# Mutations of a minibinder against a response regulator from Candidatus Binatus sp.

Target response regulator (possibly a single domain): MATQAKILIVDDERDLVDAYVRLLERAGHRCIAAFDASEAIQLIDAESPDLVITDLSLPDTSGIEIIRHIRAKSQTTPVIVMSGHNTPELNEAAKAAGANLSLLKPVSIIALQRVIAEALAR

Starting minibinder: SIRVTLEDPEATLHVSFRESGLIKVDAIRRSGSTLSPDELAVLAERVLRERAGLRGNVDKNAKENPDGTVDVYIIPFKDENNQ

Co-folded model of the target and the binder:
């Protein structure tokens, strides 16, 4: 099946990334993975993903820095935050940096596919 | 993480409960079992519901490793109507 979109998934938990990559690839997406912010930024620059899903709590820095990096290059690339905790301060910071949506982990694959499709449609 | 081993006639299930909510199951078929990776995922979910308190909705998938063991990923989730 043809790949529908190139999606970057950023989270430091490798088994979680593997689980979501497998689910999204079965749905027809092409996934690339990063496990910290530095790696994510390098892949954003090198691969130009169509959509980015990122955690905020990463081992080297906040995922907010990933959002800022994307927005320095593109106002339209969709950014979805998928976070293990939900504080008003973190949600507001992510939104202010340019995130399109924040989801609380764990997220069902059906919900994730829906928000990906909506984000890619505009 | 919390780990438990659960025995079933078809497979030994080494279960890890991660702080992210992911449940990873390393499934090892017992002698004579012909269950596919997807069937092992169904088995793992059933055993977790019966013996380990798994409730609610899940997504699941499985990947067979080169050594013949199967990684089963189980992702519990809630409806969007959190309070």
């Amino acid at each position: 099946m043809a790949t529908q979109a190139k999606i970057l998934i950023v989270d430091d938990e490798r088994d979680l990334v593997d689980a979501y990559v497998r689910l999204l690839e079965r749905a027809g997406h092409r996934c690339i993975a990063a496990f910290d912010a530095s790696e994510a930024i390098q892949l954003i620059d090198a691969e130009s993903p169509d959509l980015v899903i990122t955690d905020l709590s990463l081992p080297d820095t906040s995922g907010i820095e990933i959002i800022r990096h994307i927005r320095a290059k593109s106002q339209t690339t969709p950014v979805i935050v998928m976070s293990g905790h939900n504080t008003p301060e973190l949600n507001e910071a992510a939104k202010a940096a340019g995130a399109n949506l924040s989801l609380l982990k764990p997220v069902s694959i059906i919900a994730l596919q829906r928000v990906i499709a909506e984000a890619l449609a505009r | 993480s919390i780990r438990v081993t659960l025995e079933d006639p078809e497979a030994t299930l080494h279960v890890s409960f991660r702080e992210s909510g992911l449940i990873k199951v390393d499934a090892i078929r017992r002698s004579g079992s012909t269950l596919s990776p997807d069937e092992l995922a169904v088995l793992a979910e059933r055993v977790l519901r019966e013996r380990a308190g798994l409730r609610g909705n899940v997504d699941k998938n499985a990947k067979e490793n080169p050594d013949g063991t199967v990684d089963v990923y189980i992702i519990p989730f809630k409806d969007e109507n959190n309070q």

All structures and effects on binding described here come from computation, not from measurement.

## The binder's fifth strand and the loop beyond it

Step 1 introduces Asp38Ser and Glu80Ile into the starting binder. Predicted binding by this variant trails far behind that of the parent sequence, meaning the best design so far. In the parent, binder Glu80 forms a salt bridge from its loop to target Arg114, while Asp38, in the binder's first helix, only grazes target Arg26. The variant cannot be placed reliably on the target. Removing two negative charges near arginines may weaken the attraction, but their separate effects are unknown, and neither mutation is kept.

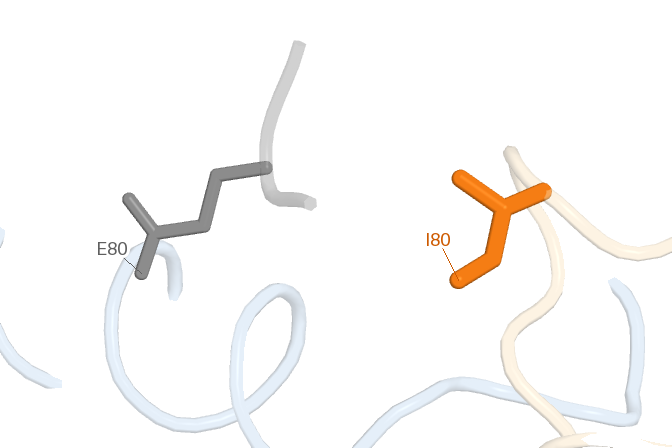
Glu80Ile, with the old binder laid onto the new pose, the old side chain in gray and the new in orange; target residues, blue in other close-ups, are too distant to be drawn. Only one of the repeated predictions is pictured each time, with dashes for its possible hydrogen bonds; some don't hold up in repeat predictions, and the text doesn't count them.

Step 2 makes Tyr73Asp in the binder's fifth strand, after which modelled binding deteriorates sharply. The tyrosine lies against Asp15, Asp18, Ala19 and Arg22 of a target helix and forms a hydrogen bond to Asp18. Aspartate yields no dependable complex, probably because it gives up the broad ring and brings a negative charge toward two target carboxylates. Tyr73 stays.

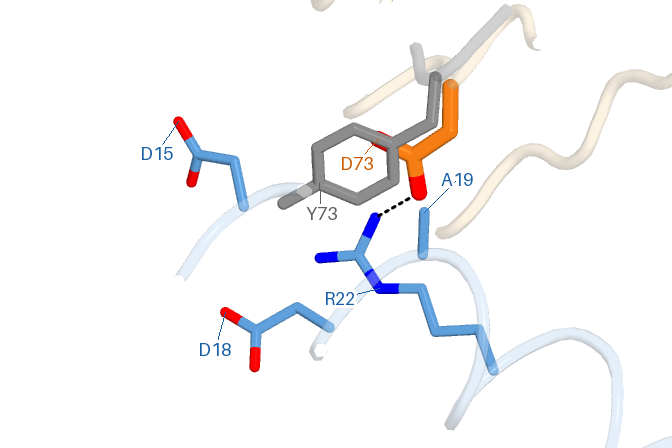
Tyr73Asp with target Asp15, Asp18, Ala19 and Arg22.

If Phe77Tyr is introduced, as in step 3, the prediction is essentially no change in binding. Either ring at this binder loop position rests against target Ser108, and the added hydroxyl finds no new partner. The parent sequence retains Phe77.

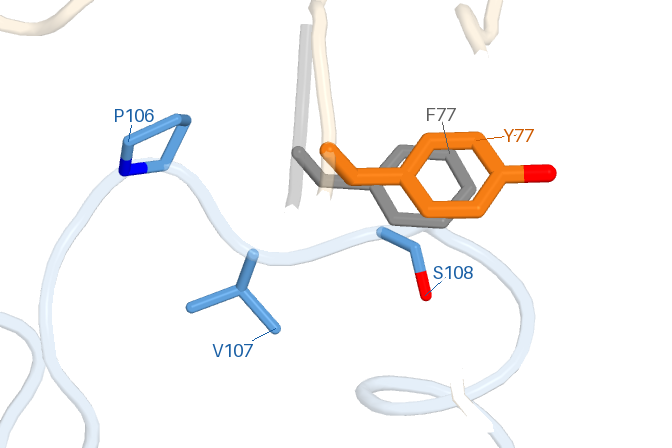
Phe77Tyr with target Pro106, Val107 and Ser108.

Step 4 combines Arg18Tyr and Tyr73Arg, and expected binding falls far short of the parent's. Arg18, on the binder's second strand, normally forms salt bridges with target Glu13 and Asp15, which tyrosine cannot do. Arginine at position 73 might suit the nearby acids in charge, but it lacks the aromatic face that covers the target helix. No reliable binding mode emerges, either loss could be responsible, and both mutations are dropped.

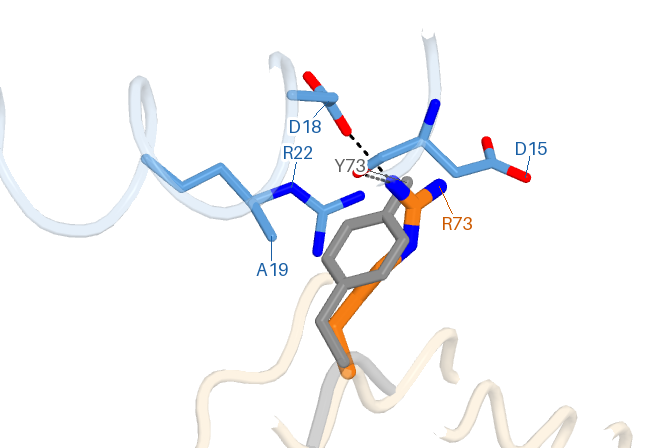
Tyr73Arg with target Asp15, Asp18, Ala19 and Arg22.

## The binder's sheet and the target surface from Glu13 to Arg22

In step 5, after Leu22Val and Ala62Ser, computed binding deteriorates. Leu22, on the binder's third strand, touches target Asp15 and Leu16, whereas the shorter valine reaches only Leu16. Binder position 62 just brushes target Arg22 with either side chain. Elsewhere, binder Arg18 loses its salt bridge to target Glu13, and binder Lys24 its packing against target Asp15. Binder Ile75 shifts from target Tyr20 to Ala19, and binder Ser20 gains a backbone hydrogen bond with target Glu13. The sheet appears to settle differently, perhaps around the smaller valine, and the pair is not retained.

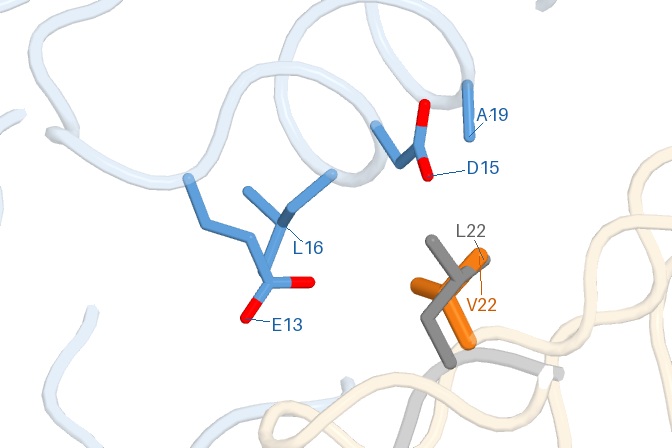
Leu22Val with target Glu13, Asp15, Leu16 and Ala19.

With Tyr73Trp and Pro76Leu in step 6, the predicted verdict is severe impairment. In the parent, binder Tyr73 fits against the target helix and Pro76 has only marginal contact with target Pro106. The variant has no well-defined placement. A larger ring may crowd the helix, and replacing proline may loosen the end of the strand. Both mutations are set aside.

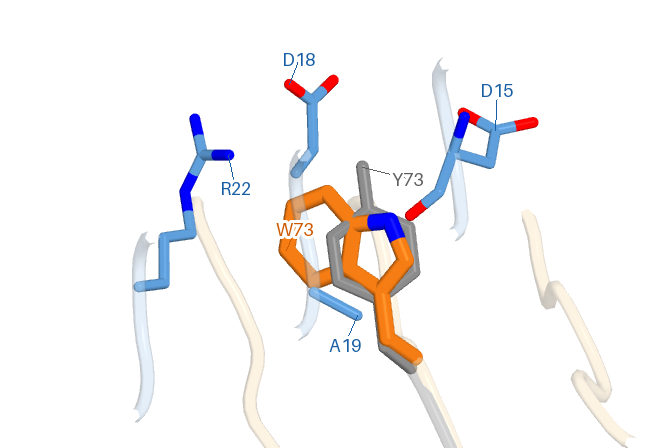
Tyr73Trp with target Asp15, Asp18, Ala19 and Arg22.

Step 7 pairs Arg18His with Pro76Val, and modelled binding lags far behind that of the parent sequence, which is kept. Histidine is shorter than arginine and mostly neutral, so it is unlikely to maintain the salt bridges to target Glu13 and Asp15. Loss of the binder's proline may also contribute, and the complex is too uncertain to reveal new contacts.

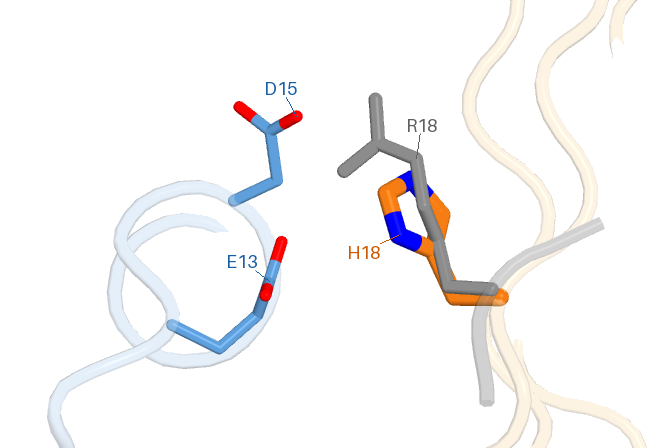
Arg18His with target Glu13 and Asp15.

## The target loops around Glu13 and Ser108

After Ser20Tyr and Asp59Met in step 8, predicted binding deteriorates greatly. Ser20, in a binder loop, forms a hydrogen bond to target Glu13. Asp59, on the binder's fourth strand, sits against target Ser108 and Ile109 and accepts a hydrogen bond from the Ile109 backbone. Bulky tyrosine and nonpolar methionine plausibly disrupt both of these short polar links. The variant finds no convincing position and is discarded.

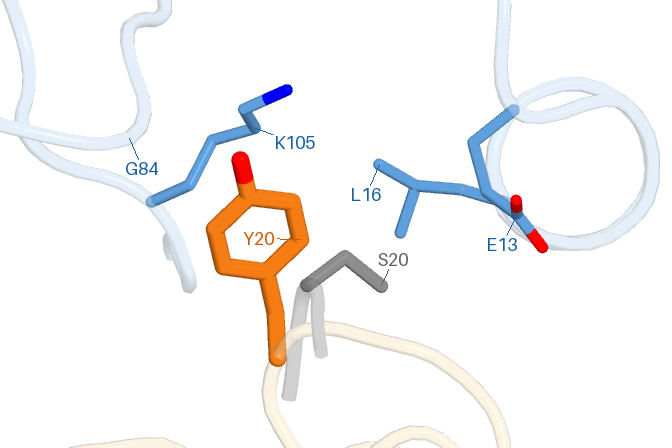
Ser20Tyr with target Glu13, Leu16, Gly84 and Lys105.

If Ser20Ile is introduced alone, as in step 9, the expected result is a large impairment. No trustworthy complex is obtained. The isoleucine side chain cannot replace the hydrogen bond to target Glu13 and would put hydrocarbon beside that carboxylate, so serine's hydroxyl, its small size or both seem to matter. Ser20 remains.

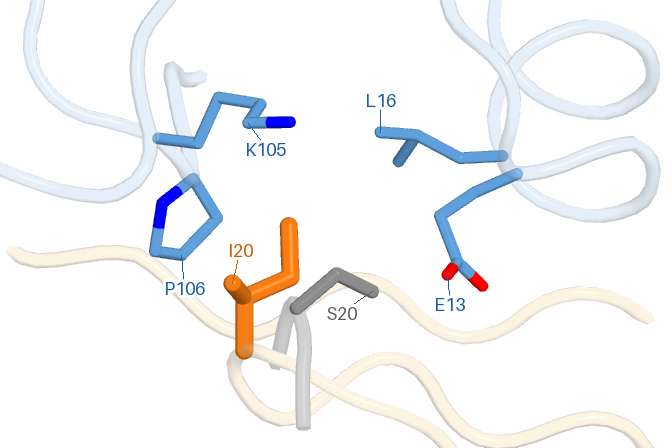
Ser20Ile with target Glu13, Leu16, Lys105 and Pro106.

Step 10 brings Ser20Val and Lys63Arg, and computed binding trails that of the parent sequence. Binder Val20 trades the Glu13 hydrogen bond for packing against target Leu16 and Lys105. On the fourth strand, binder Arg63 preserves lysine's salt bridge to target Asp18 and its contact with target Arg22, but brings its positive charge close to that arginine.

Around them, binder Arg18 lets go of target Glu13, binder Glu19 approaches that same acid, and binder Ile75 leaves target Tyr20. A new salt bridge and backbone hydrogen bond between binder Asp71 and target Arg22 apparently do not offset these losses and repulsions. Neither mutation is carried forward.

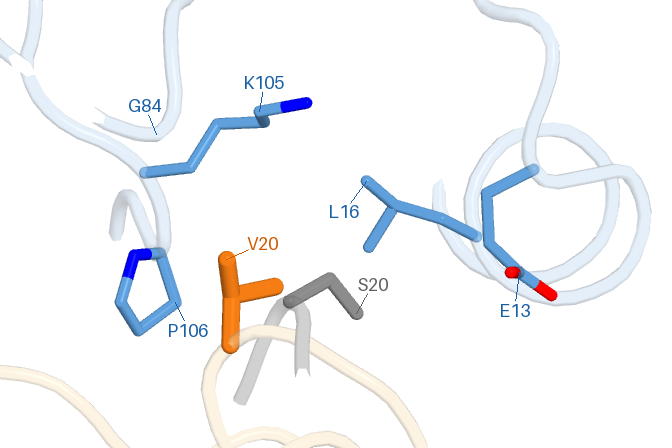
Ser20Val with target Glu13, Leu16, Gly84, Lys105 and Pro106.

## The periphery and the face of the sheet

In step 11, after Ile2Arg and Arg30Lys, predicted binding improves greatly. Binder position 2 lies on the first strand and position 30 in a loop, and neither has a persistent contact with the target before or after mutation. The contacts therefore do not explain the gain. An effect on the binder's own fold or overall charge is possible, and neither mutation can be credited alone. Both enter the parent sequence.

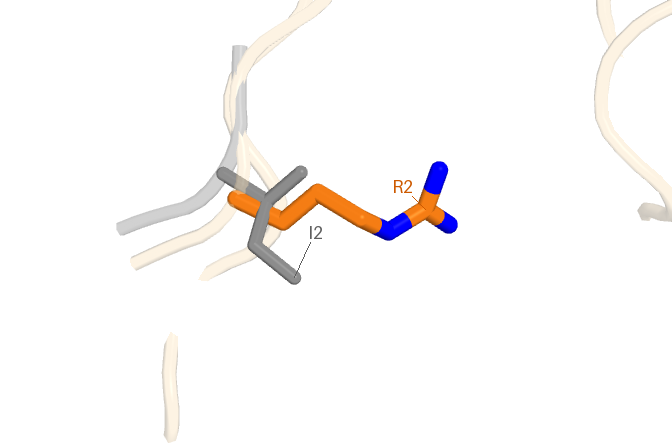
Ile2Arg, with no target residue close enough to be drawn.

When Tyr73Glu and Asn82Gln are added to this new parent in step 12, the modelled verdict is severe impairment. Binder Asn82, in the terminal loop, has no stable target partner, whereas Tyr73 covers target Asp15, Asp18 and Ala19 and forms a hydrogen bond to Asp18. The variant cannot be positioned with confidence. As with Tyr73Asp, exchanging a ring for an acid on an acidic surface is a likely cause, although Asn82Gln is not tested alone. Both are rejected.

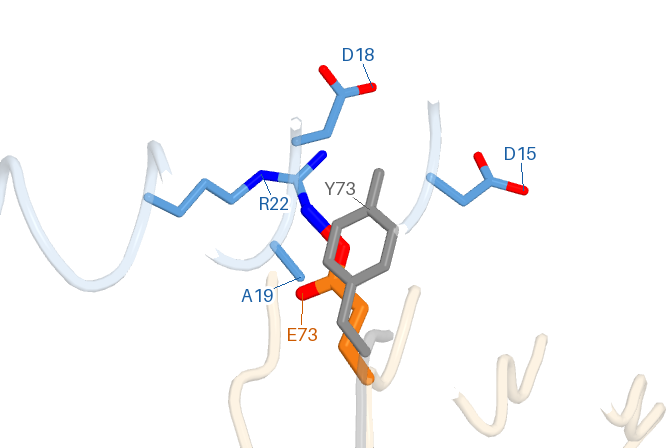
Tyr73Glu with target Asp15, Asp18, Ala19 and Arg22.

Step 13 introduces Leu22Ala and Ala62Leu, and expected binding falls far below the parent's. Alanine is probably too short to take over the packing of binder Leu22 against target Asp15 and Leu16. Binder Ala62 makes a backbone hydrogen bond with target Arg22 in this parent, and a larger side chain could disturb that arrangement. No dependable structure distinguishes these explanations, and the parent sequence stands.

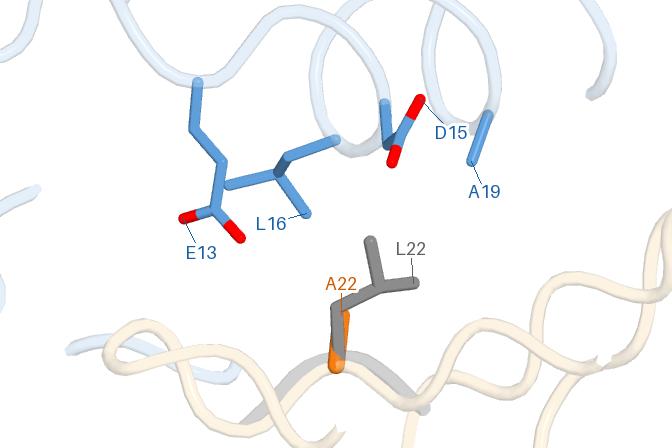
Leu22Ala with target Glu13, Asp15, Leu16 and Ala19.

After Ile75Tyr and Phe77Leu in step 14, computed binding deteriorates steeply. In the parent, Ile75 on the binder's fifth strand meets target Tyr20, and binder Phe77 lies against target Ser108. Tyrosine may be too large for the first site, while leucine lacks the flat ring used at the second. The variant has no clear binding mode and is not kept.

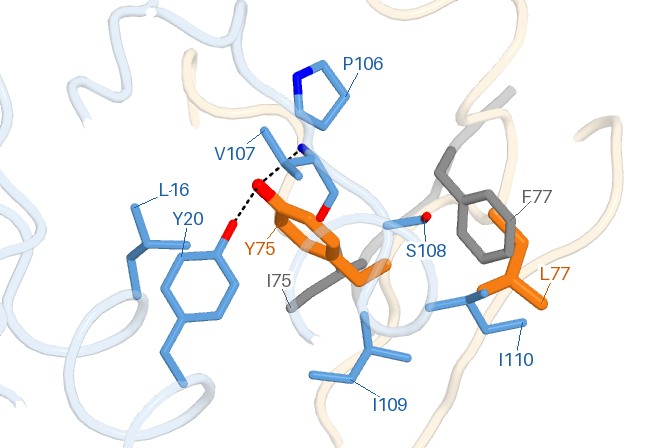
Ile75Tyr and Phe77Leu with target Leu16, Tyr20 and Pro106 through Ile110.

## Along the target helix from Asp15 to Arg26

If Asn61Ala is introduced, as in step 15, the predicted verdict is improvement. Asn61, on the binder's fourth strand, forms hydrogen bonds to target Arg22 and the backbone of target Ala19, and packs against Arg22 and Leu23. Alanine keeps the packing without those bonds, and the hydrogen bond from binder Tyr73 to target Asp18 also disappears. A polar group must shed water to enter an interface, and its hydrogen bonds do not always repay that cost, so a methyl group may suit the space beside target Leu23 better. Asn61Ala joins the parent sequence.

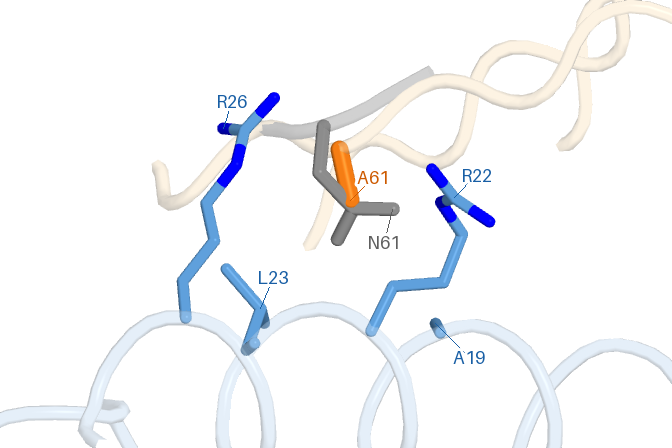
Asn61Ala with target Ala19, Arg22, Leu23 and Arg26.

Step 16 combines Lys24Asn and Asp38Tyr, and modelled binding trails the updated parent by a wide margin. On the binder's third strand, Asn24 still touches target Asp15 but lacks lysine's salt bridge. Binder Asp38 forms a salt bridge with target Arg26 in this parent, whereas Tyr38 makes no lasting contact. The loss of charge pairing probably explains the decline, though the share of each site is unknown. Both mutations are dropped.

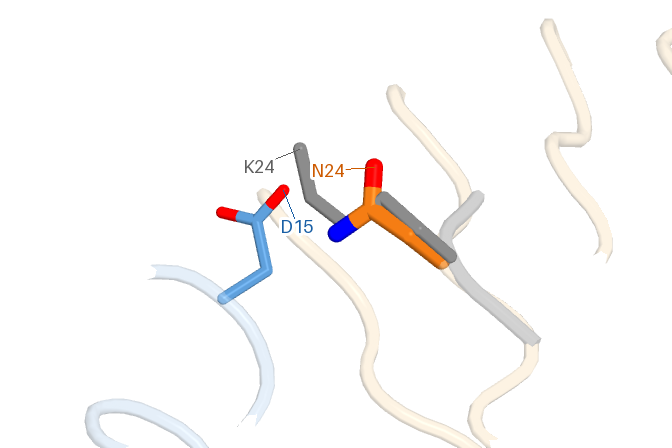
Lys24Asn with target Asp15.

In step 17, after Leu22Gln, expected binding deteriorates severely. The leucine's contacts with target Asp15 and Leu16 give way to a complex too uncertain to interpret. Glutamine has enough reach, but its polar amide is presumably a poor partner for target Leu16. Together with the valine and alanine variants, each of which carries a second mutation, this suggests a need for both size and hydrophobicity. Leu22 is retained.

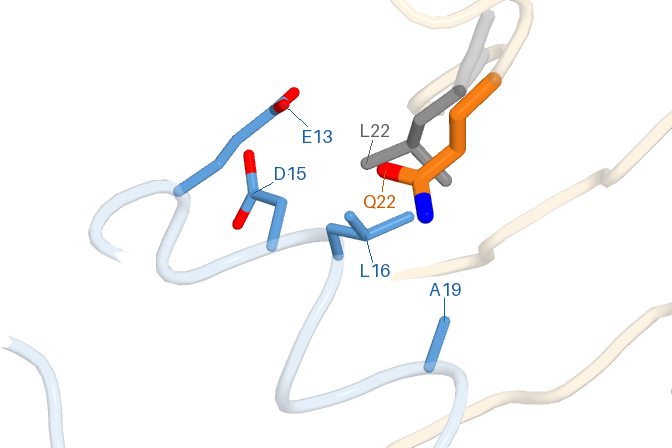
Leu22Gln with target Glu13, Asp15, Leu16 and Ala19.

If Tyr73Trp is introduced alone, as in step 18, the computed verdict is impairment. Tryptophan keeps the tyrosine's packing against target Asp15, Asp18 and Ala19, extends to Arg22, and forms hydrogen bonds to the side chain and backbone of Asp15. However, binder Lys63 loses its salt bridge to target Asp18. The larger ring may thus gain its contacts at the expense of a more valuable neighbouring one, and Tyr73 is kept.

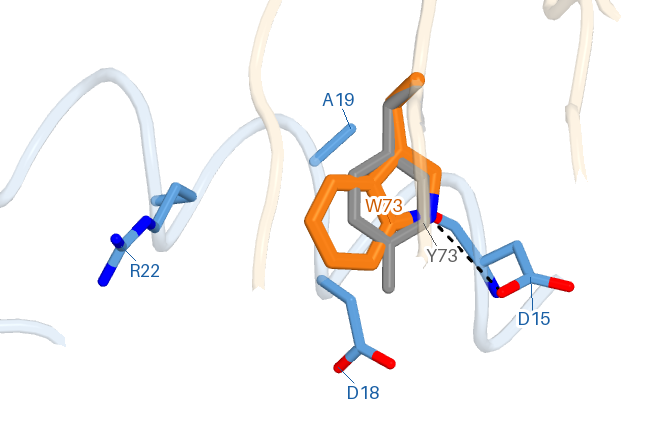
Tyr73Trp with target Asp15, Asp18, Ala19 and Arg22.

## The interface as a whole

The best design carries Ile2Arg, Arg30Lys and Asn61Ala. It has a confidently modelled interface and is predicted to bind far better than the starting binder.

Final minibinder: SRRVTLEDPEATLHVSFRESGLIKVDAIRKSGSTLSPDELAVLAERVLRERAGLRGNVDKAAKENPDGTVDVYIIPFKDENNQ

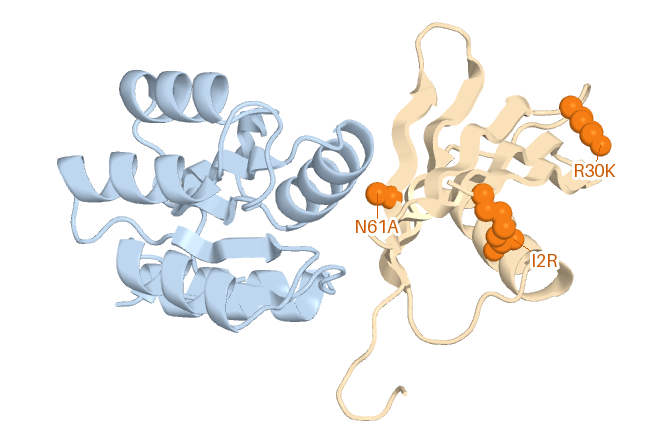
The final complex, with the target in pale blue, the binder in pale orange and the side chains that differ from the start as orange spheres.

The predictions favor a binder that complements the target's charges. Binder Arg18, Lys24 and Lys63 supply positive side chains to the acidic patch of target Glu13, Asp15 and Asp18, while binder Asp38 pairs with target Arg26. Short polar residues add hydrogen bonds, from binder Ser20 to target Glu13 and from binder Asp59 to the backbone of target Ile109.

For packing, the predictions favor a full-sized hydrophobic leucine at binder position 22 against target Leu16, tyrosine at 73 across the helix, and a small alanine at 61 beside target Arg22 and Leu23. Binder Ile75 meets target Tyr20, and either phenylalanine or tyrosine at 77 serves against target Ser108. Away from the interface, binder Arg2 and Lys30 are favored as a pair.

The single mutations argue against an acid or a larger ring at binder position 73, a polar amide at 22 and a branched hydrophobic residue at 20. Removing the salt bridges or replacing binder Asp59 or Ile75 also appears unfavorable for predicted binding, although that evidence comes only from paired mutations.